Client: My target is a DUF2087 domain-containing protein from Lachnotalea glycerini: MIQNYLDKDNKIFILPKKKNKRMQVYEYLIDKFEQDRIYTEKEVNIIINDNHSFNDLCLIRRELVDYKLFSRLDNGTCYKRT

The starting design is an 87-residue minibinder: MKLTENEKLKELFQNTQHAVDFYEYLKKKGIEISKLFLKFLKSLSEEEQKVFNKYQEYFKKLSEKQKQVVYDDAKDIYKEFKKIVKN

The two are predicted to dock like this:
Amino acid sequence: MIQNYLDKDNKIFILPKKKNKRMQVYEYLIDKFEQDRIYTEKEVNIIINDNHSFNDLCLIRRELVDYKLFSRLDNGTCYKRT
Amino acid sequence: MKLTENEKLKELFQNTQHAVDFYEYLKKKGIEISKLFLKFLKSLSEEEQKVFNKYQEYFKKLSEKQKQVVYDDAKDIYKEFKKIVKN
């Protein structure tokens, strides 16, 4: 259950090593973004930072794209939910 | 293609949090740090060392319940590490 990886403020406090558990964490995180909305990198960073407590923004953003939960648009500066 | 031990470690610890979790697990269990892991730690760049230290500081602030979740997750990391280390 994803609750094991959330703190009292519902922020992610660790990224699990096992992929299936880590995907559950990322699916929780991607639900904080609206479907069919285009985000700037700065907007993505704000939302990621608000929802995790270990300050590893670049890793999380990269993995959301790598796991195909986010799509990086043609100019490389904007993102949308896949 | 066959990965070297160093390449396997980089893959295992590509997330610096997992390297810290592994280190804290070893401390909790009283397991001596292997030469292979020490070599990995010494290979970290200055920037990577700052990230490692930041995660250690963060880990120390976790509650005991949260630390137990980290230790439980680190068991999987330790199992993978043992497969890399030659018996």
């Amino acid at each position: 259950m994803i609750q094991n990886y959330l703190d009292k403020d519902n922020k992610i406090f660790i990224l699990p090593k096992k992929k299936n558990k880590r995907m559950q964490v990322y699916e929780y995180l991607i639900d904080k973004f609206e479907q069919d909305r285009i985000y700037t990198e700065k907007e993505v960073n704000i939302i990621i930072n608000d929802n995790h407590s270990f300050n590893d923004l670049c890793l999380i953003r990269r993995e959301l794209v790598d796991y195909k939960l986010f799509s990086r648009l043609d100019n490389g500066t904007c993102y949308k939910r896949t | 293609m066959k990965l070297t031990e160093n390449e396997k470690l980089k893959e295992l610890f590509q997330n610096t949090q997992h390297a810290v979790d592994f280190y804290e697990y070893l401390k909790k269990k009283g397991i001596e740090i292997s030469k292979l892991f020490l070599k990995f730690l010494k290979s970290l760049s200055e920037e990577e060392q700052k990230v490692f230290n930041k995660y250690q500081e963060y880990f120390k602030k976790l509650s005991e319940k949260q630390k137990q979740v980290v230790y439980d997750d680190a068991k999987d990391i330790y199992k993978e590490f043992k497969k890399i280390v030659k018996n």

How does it sit?

Consultant: Mostly against the target's loops. From binder helix 2, Gln17 and His18 hydrogen-bond to the backbone of target Leu15. From helix 4, Tyr55 meets target Phe54 and Asp56, while Tyr58 lies against target Phe13, Ser53 and Phe54. Helix 5 runs past target Phe13 and Ile14 to Lys17 and Lys18. All structures and binding changes here are computed, not measured.

Client: What's the likely effect of Tyr55→Arg + Asp73→Leu in the binder?

Consultant: Likely a large loss in binding. Tyr55 hydrogen-bonds to target Asp56, and Asp73, in helix 5, to the backbone of target Lys17, which leucine's side chain cannot do. The mutant has no reliable placement, and neither replacement can be blamed alone. The starting design remains our baseline.

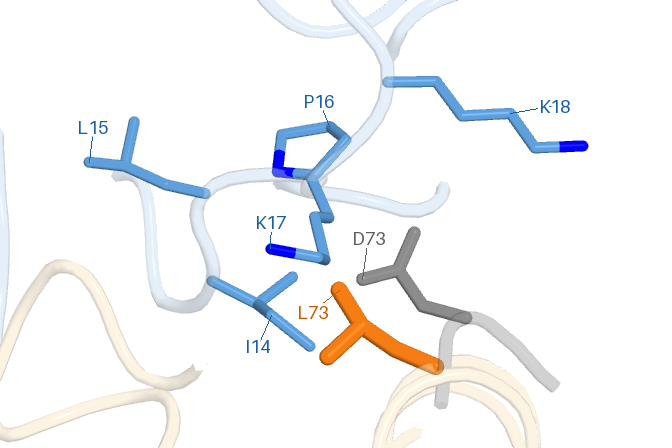
Asp73→Leu near target Pro16 and Lys17, with the old side chain gray, the new one orange and target residues blue. Each close-up shows one of several predicted models, with close polar atoms joined by dashes; a bond that most other predictions lack is treated as absent in the text.

Client: Does Lys54→Tyr + Val69→Lys retain less affinity than the baseline?

Consultant: Yes, it is predicted to retain far less. Lys54, in helix 4, only grazes target Asn55, but Val69, in helix 5, rests on target Tyr5 and Phe13. A charge may suit those rings poorly, though the mutant's position is too uncertain to tell.

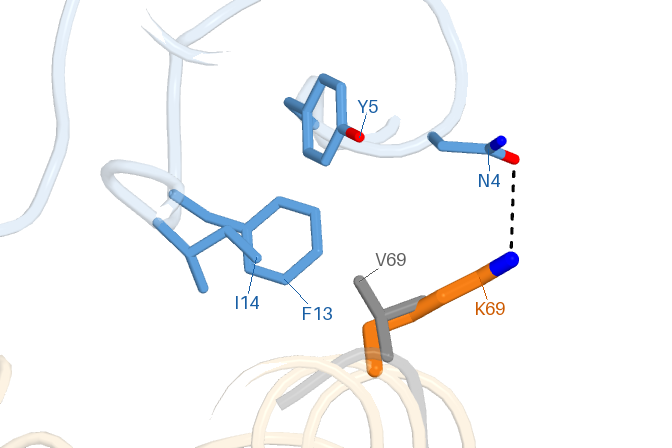
Val69→Lys beside target Tyr5 and Phe13.

Client: How would you categorise Asp73→Ala: affinity-enhancing, affinity-reducing or affinity-neutral?

Consultant: Affinity-reducing, by prediction. Asp73 lies against target Pro16 and Lys17, and with alanine no convincing complex emerges. Losing the carboxylate's hydrogen bond to the target backbone is a plausible cause.

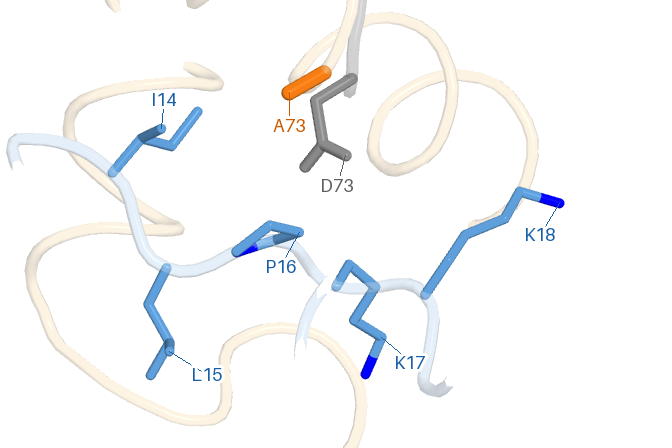
Asp73→Ala beside target Pro16, Lys17 and Lys18.

Client: What should I expect from Tyr58→Ser + Asp76→Lys?

Consultant: Expect a large loss in binding, with no dependable docking. Tyr58 hydrogen-bonds to target Ser53 and the Phe13 backbone, and serine is probably too short to fill its place. Meanwhile Asp76, in helix 5, forms a salt bridge with target Lys18, which lysine could repel.

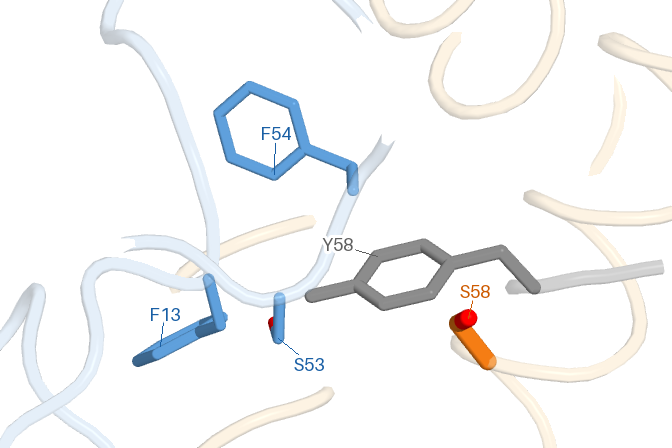
Tyr58→Ser among target Phe13, Ser53 and Phe54.

Client: Does Leu62→Glu hold less affinity than the baseline?

Consultant: Yes, far less in the prediction, which cannot place it reliably. Leu62, in a binder loop, only brushes target Phe13, so its contacts don't explain so large a drop. Perhaps glutamate unsettles the loop or is poorly tolerated near that ring.

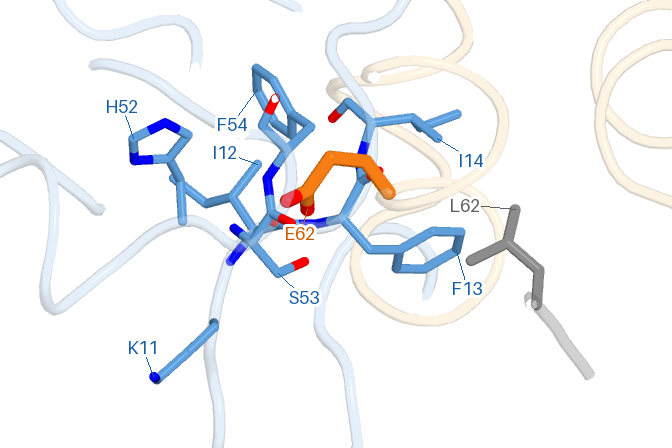
Leu62→Glu, laid onto the earlier design's pose, near target Phe13.

Client: And the category for Leu62→Glu + Asp76→Ser?

Consultant: Strongly affinity-reducing, as modelled, again without a settled position. Serine gives up the salt bridge to target Lys18, but the glutamate alone already fares badly, so this says little about binder position 76.

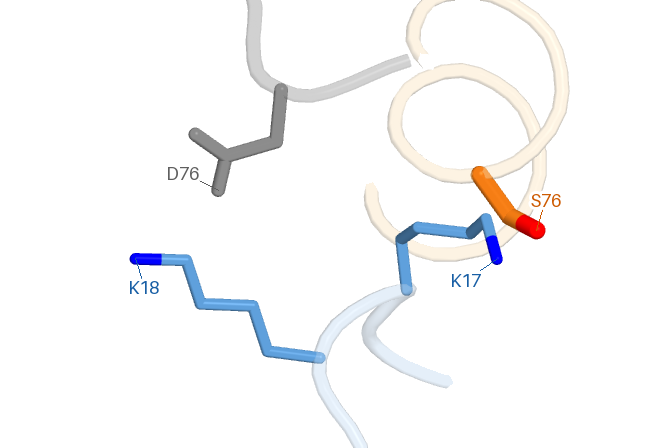
Asp76→Ser, laid onto the earlier design's pose, near target Lys17 and Lys18.

Client: What's the likely effect of His18→Tyr + Asp76→Tyr?

Consultant: A predicted gain in binding. Where His18 bonds to the backbone of target Leu15, Tyr18 bonds to target Arg22 and the Pro16 backbone, and lies against Pro16 and Lys17. Tyr76 trades the salt bridge for packing along target Lys17 and Lys18, while binder Asp73 stops packing against Lys17. The rings may suit the lysines' hydrocarbon stems. Their contributions can't be separated, and both enter the baseline.

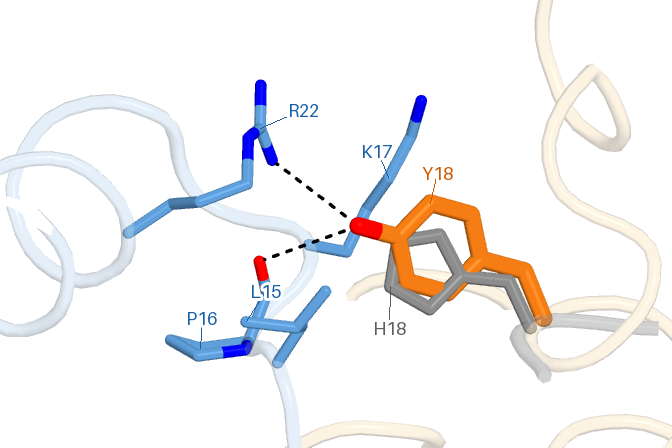
His18→Tyr beside target Pro16, Lys17 and Arg22.

Client: Does Ile77→Gln retain less affinity than this new baseline?

Consultant: Yes, it is expected to retain less. Either side chain at this helix 5 position touches target Lys17. Binder Asp21 and Asp73 gain salt bridges to that lysine, but Tyr18 loses its packing against target Pro16. Nonpolar contact may be worth more here than added charge pairs.

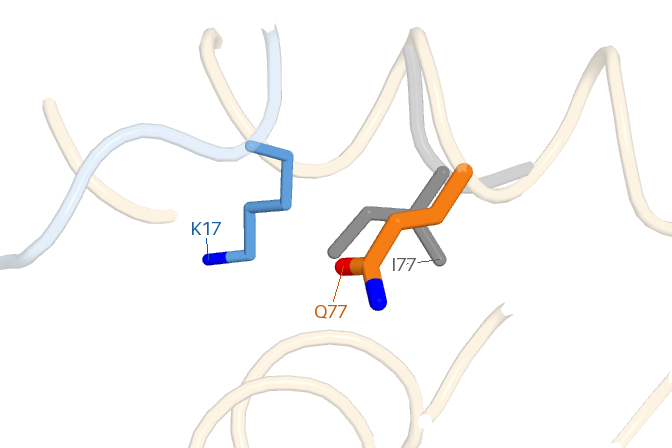
Ile77→Gln beside target Lys17.

Client: How would you classify Lys54→Glu?

Consultant: As affinity-reducing in the prediction. In this baseline, Lys54 hydrogen-bonds to the backbone of target Asn55, whereas glutamate finds no lasting contact. Presumably it matters that a carboxylate cannot donate that bond.

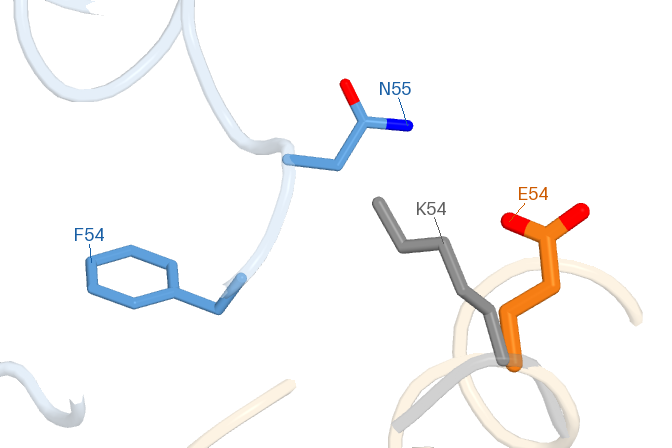
Lys54→Glu near target Phe54 and Asn55.

Client: What is Tyr18→Asp + Tyr76→Lys likely to do?

Consultant: Cause a large loss in predicted binding. Asp18 forms salt bridges with target Lys17 and Arg22 but lacks tyrosine's hold on Pro16, and Lys76 scarcely reaches target Lys18. Binder Asp73 also loses its packing against target Pro16. Matching charges seems a poor substitute for the rings.

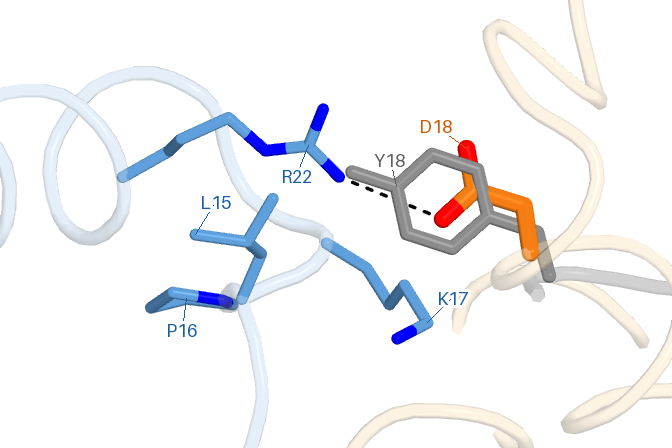
Tyr18→Asp beside target Pro16, Lys17 and Arg22.

Client: Does Tyr18→Asn + Tyr58→Val keep less affinity than the baseline?

Consultant: Yes, far less, as computed. Asn18 only skims target Lys17 and Arg22. Val58 still touches target Ser53, but loses Phe13 and Phe54, along with the backbone hydrogen bond. Both side chains look too small to span their sites.

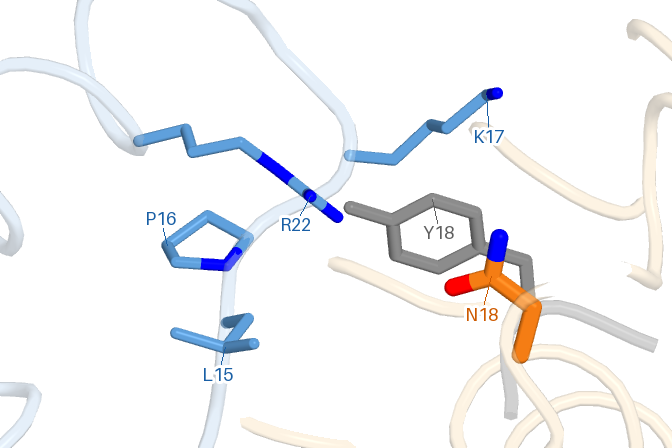
Tyr18→Asn near target Pro16, Lys17 and Arg22.

Client: Which category fits Tyr18→Thr + Tyr58→Gln?

Consultant: It is predicted to be strongly affinity-reducing. Thr18 keeps only the packing against target Lys17. Gln58 touches target Phe54 and bonds to its backbone, but leaves Phe13 and Ser53. The new hydrogen bond apparently can't make up for what the tyrosines provide.

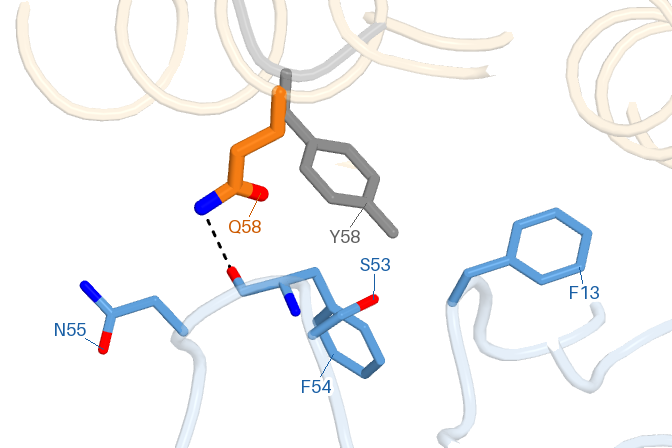
Tyr58→Gln near target Phe13, Ser53 and Phe54.

Client: What's the likely effect of Gln17→Phe + Tyr76→Lys?

Consultant: Likely a large loss in binding, with no trustworthy bound arrangement. In the baseline, Gln17 only lightly contacts target Leu15 and Phe54, while Tyr76 lies along target Lys17 and Lys18. Phenylalanine might crowd its site, or the added positive charge might repel those lysines.

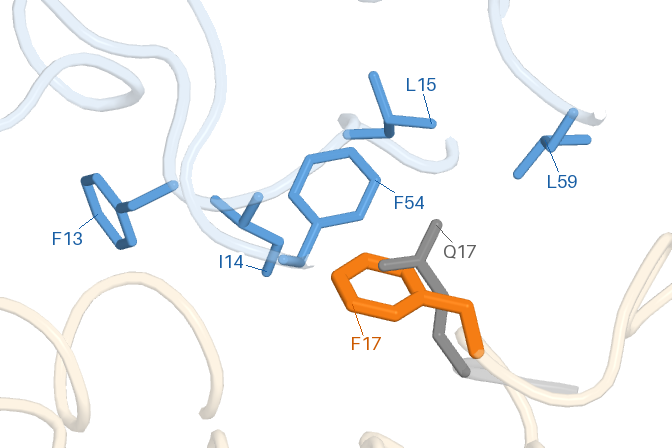
Gln17→Phe near target Leu15 and Phe54.

Client: Does Asp21→Asn retain less affinity than the baseline?

Consultant: No, it is predicted to hold more, and becomes the baseline. This helix 2 residue just grazes target Ile14 before and after. The replacement removes a charge while keeping the shape, but the contacts don't explain the gain.

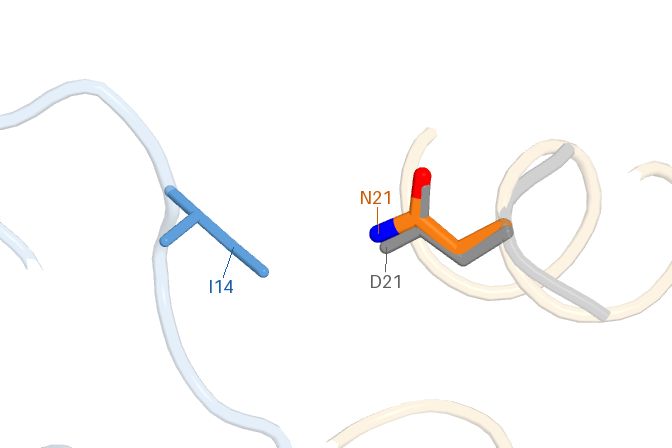
Asp21→Asn near target Ile14.

Client: How would you categorise Tyr18→Lys + Asp73→Gly?

Consultant: Strongly affinity-reducing by prediction, and its placement is uncertain. It removes the side chains that bond to the target backbone at Pro16 and Lys17. Lysine may also repel target Arg22, and glycine may loosen helix 5.

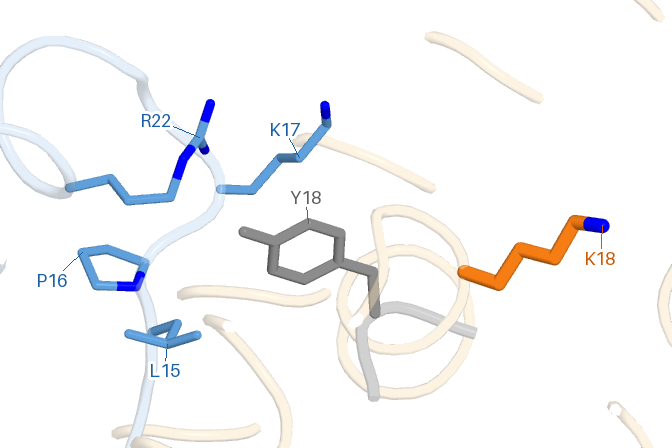
Tyr18→Lys, laid onto the earlier design's pose, near target Pro16, Lys17 and Arg22.

Client: What would you expect of Tyr58→His + Gln66→Glu?

Consultant: A gain in modelled binding, so both are kept. His58 preserves the packing against target Phe13, Ser53 and Phe54 and the bond to Phe13's backbone, adding one to Ser53's. Glu66, in helix 5, still touches target Phe13 and also reaches Asp7. Binder Gln17 gains bonds to the target backbone at Phe13 and Leu15. A smaller polar ring may fit more closely, though either replacement could be responsible.

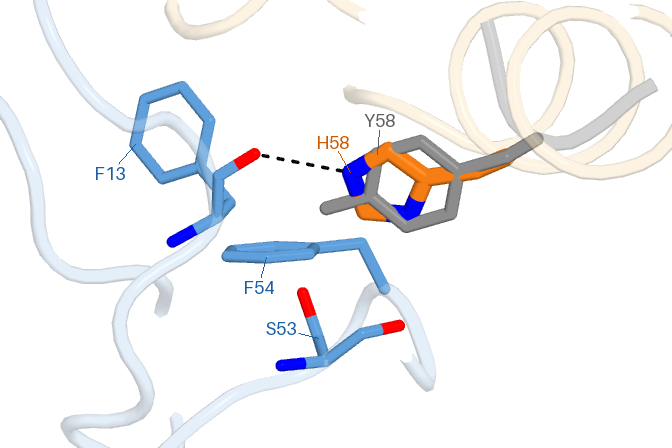
Tyr58→His among target Phe13, Ser53 and Phe54.

Client: Which design comes out best overall?

Consultant: The one carrying His18→Tyr + Asp21→Asn + Tyr58→His + Gln66→Glu + Asp76→Tyr. Its interface is confidently modelled, and it is predicted to bind far better than the start: MKLTENEKLKELFQNTQYAVNFYEYLKKKGIEISKLFLKFLKSLSEEEQKVFNKYQEHFKKLSEKEKQVVYDDAKYIYKEFKKIVKN

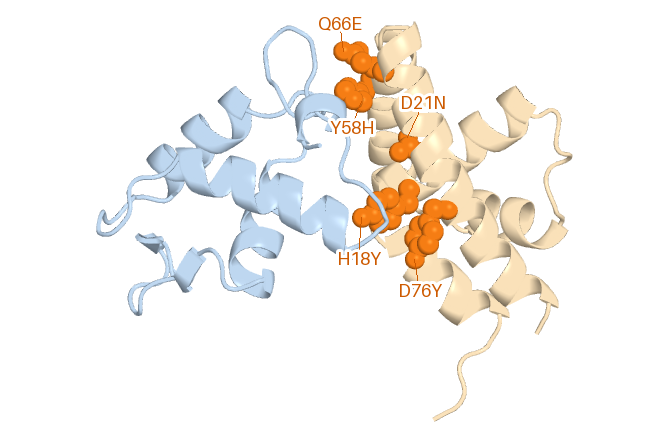
The final complex, with the target pale blue, the binder pale orange and the side chains that differ from the start as orange spheres.

Client: So what does this target want from a binder?

Consultant: The predictions favor side chains that lie against its loops while hydrogen-bonding to their backbone. Polar rings do both at binder positions 18 and 58: tyrosine by target Pro16 and Arg22, and histidine or tyrosine by target Phe13. Binder Gln17, Lys54 and Asp73 supply further backbone bonds, and Tyr55 engages target Phe54 and Asp56.

They also favor nonpolar cover, with binder Leu62, Val69 and Val70 around target Phe13 and Ile14, and binder Tyr76 and Ile77 along the target's lysines. At binder position 21, neutral asparagine is preferred to aspartate.

On the binder, they argue against glutamate at 54 or 62, alanine at 73 and glutamine at 77. From paired replacements only, they also discourage losing the rings at 18, 55 or 58 and placing lysine at 69 or 76. Although target Lys17, Lys18 and Arg22 are positively charged, the mutants that gain salt bridges there while losing packing are all predicted to bind less well.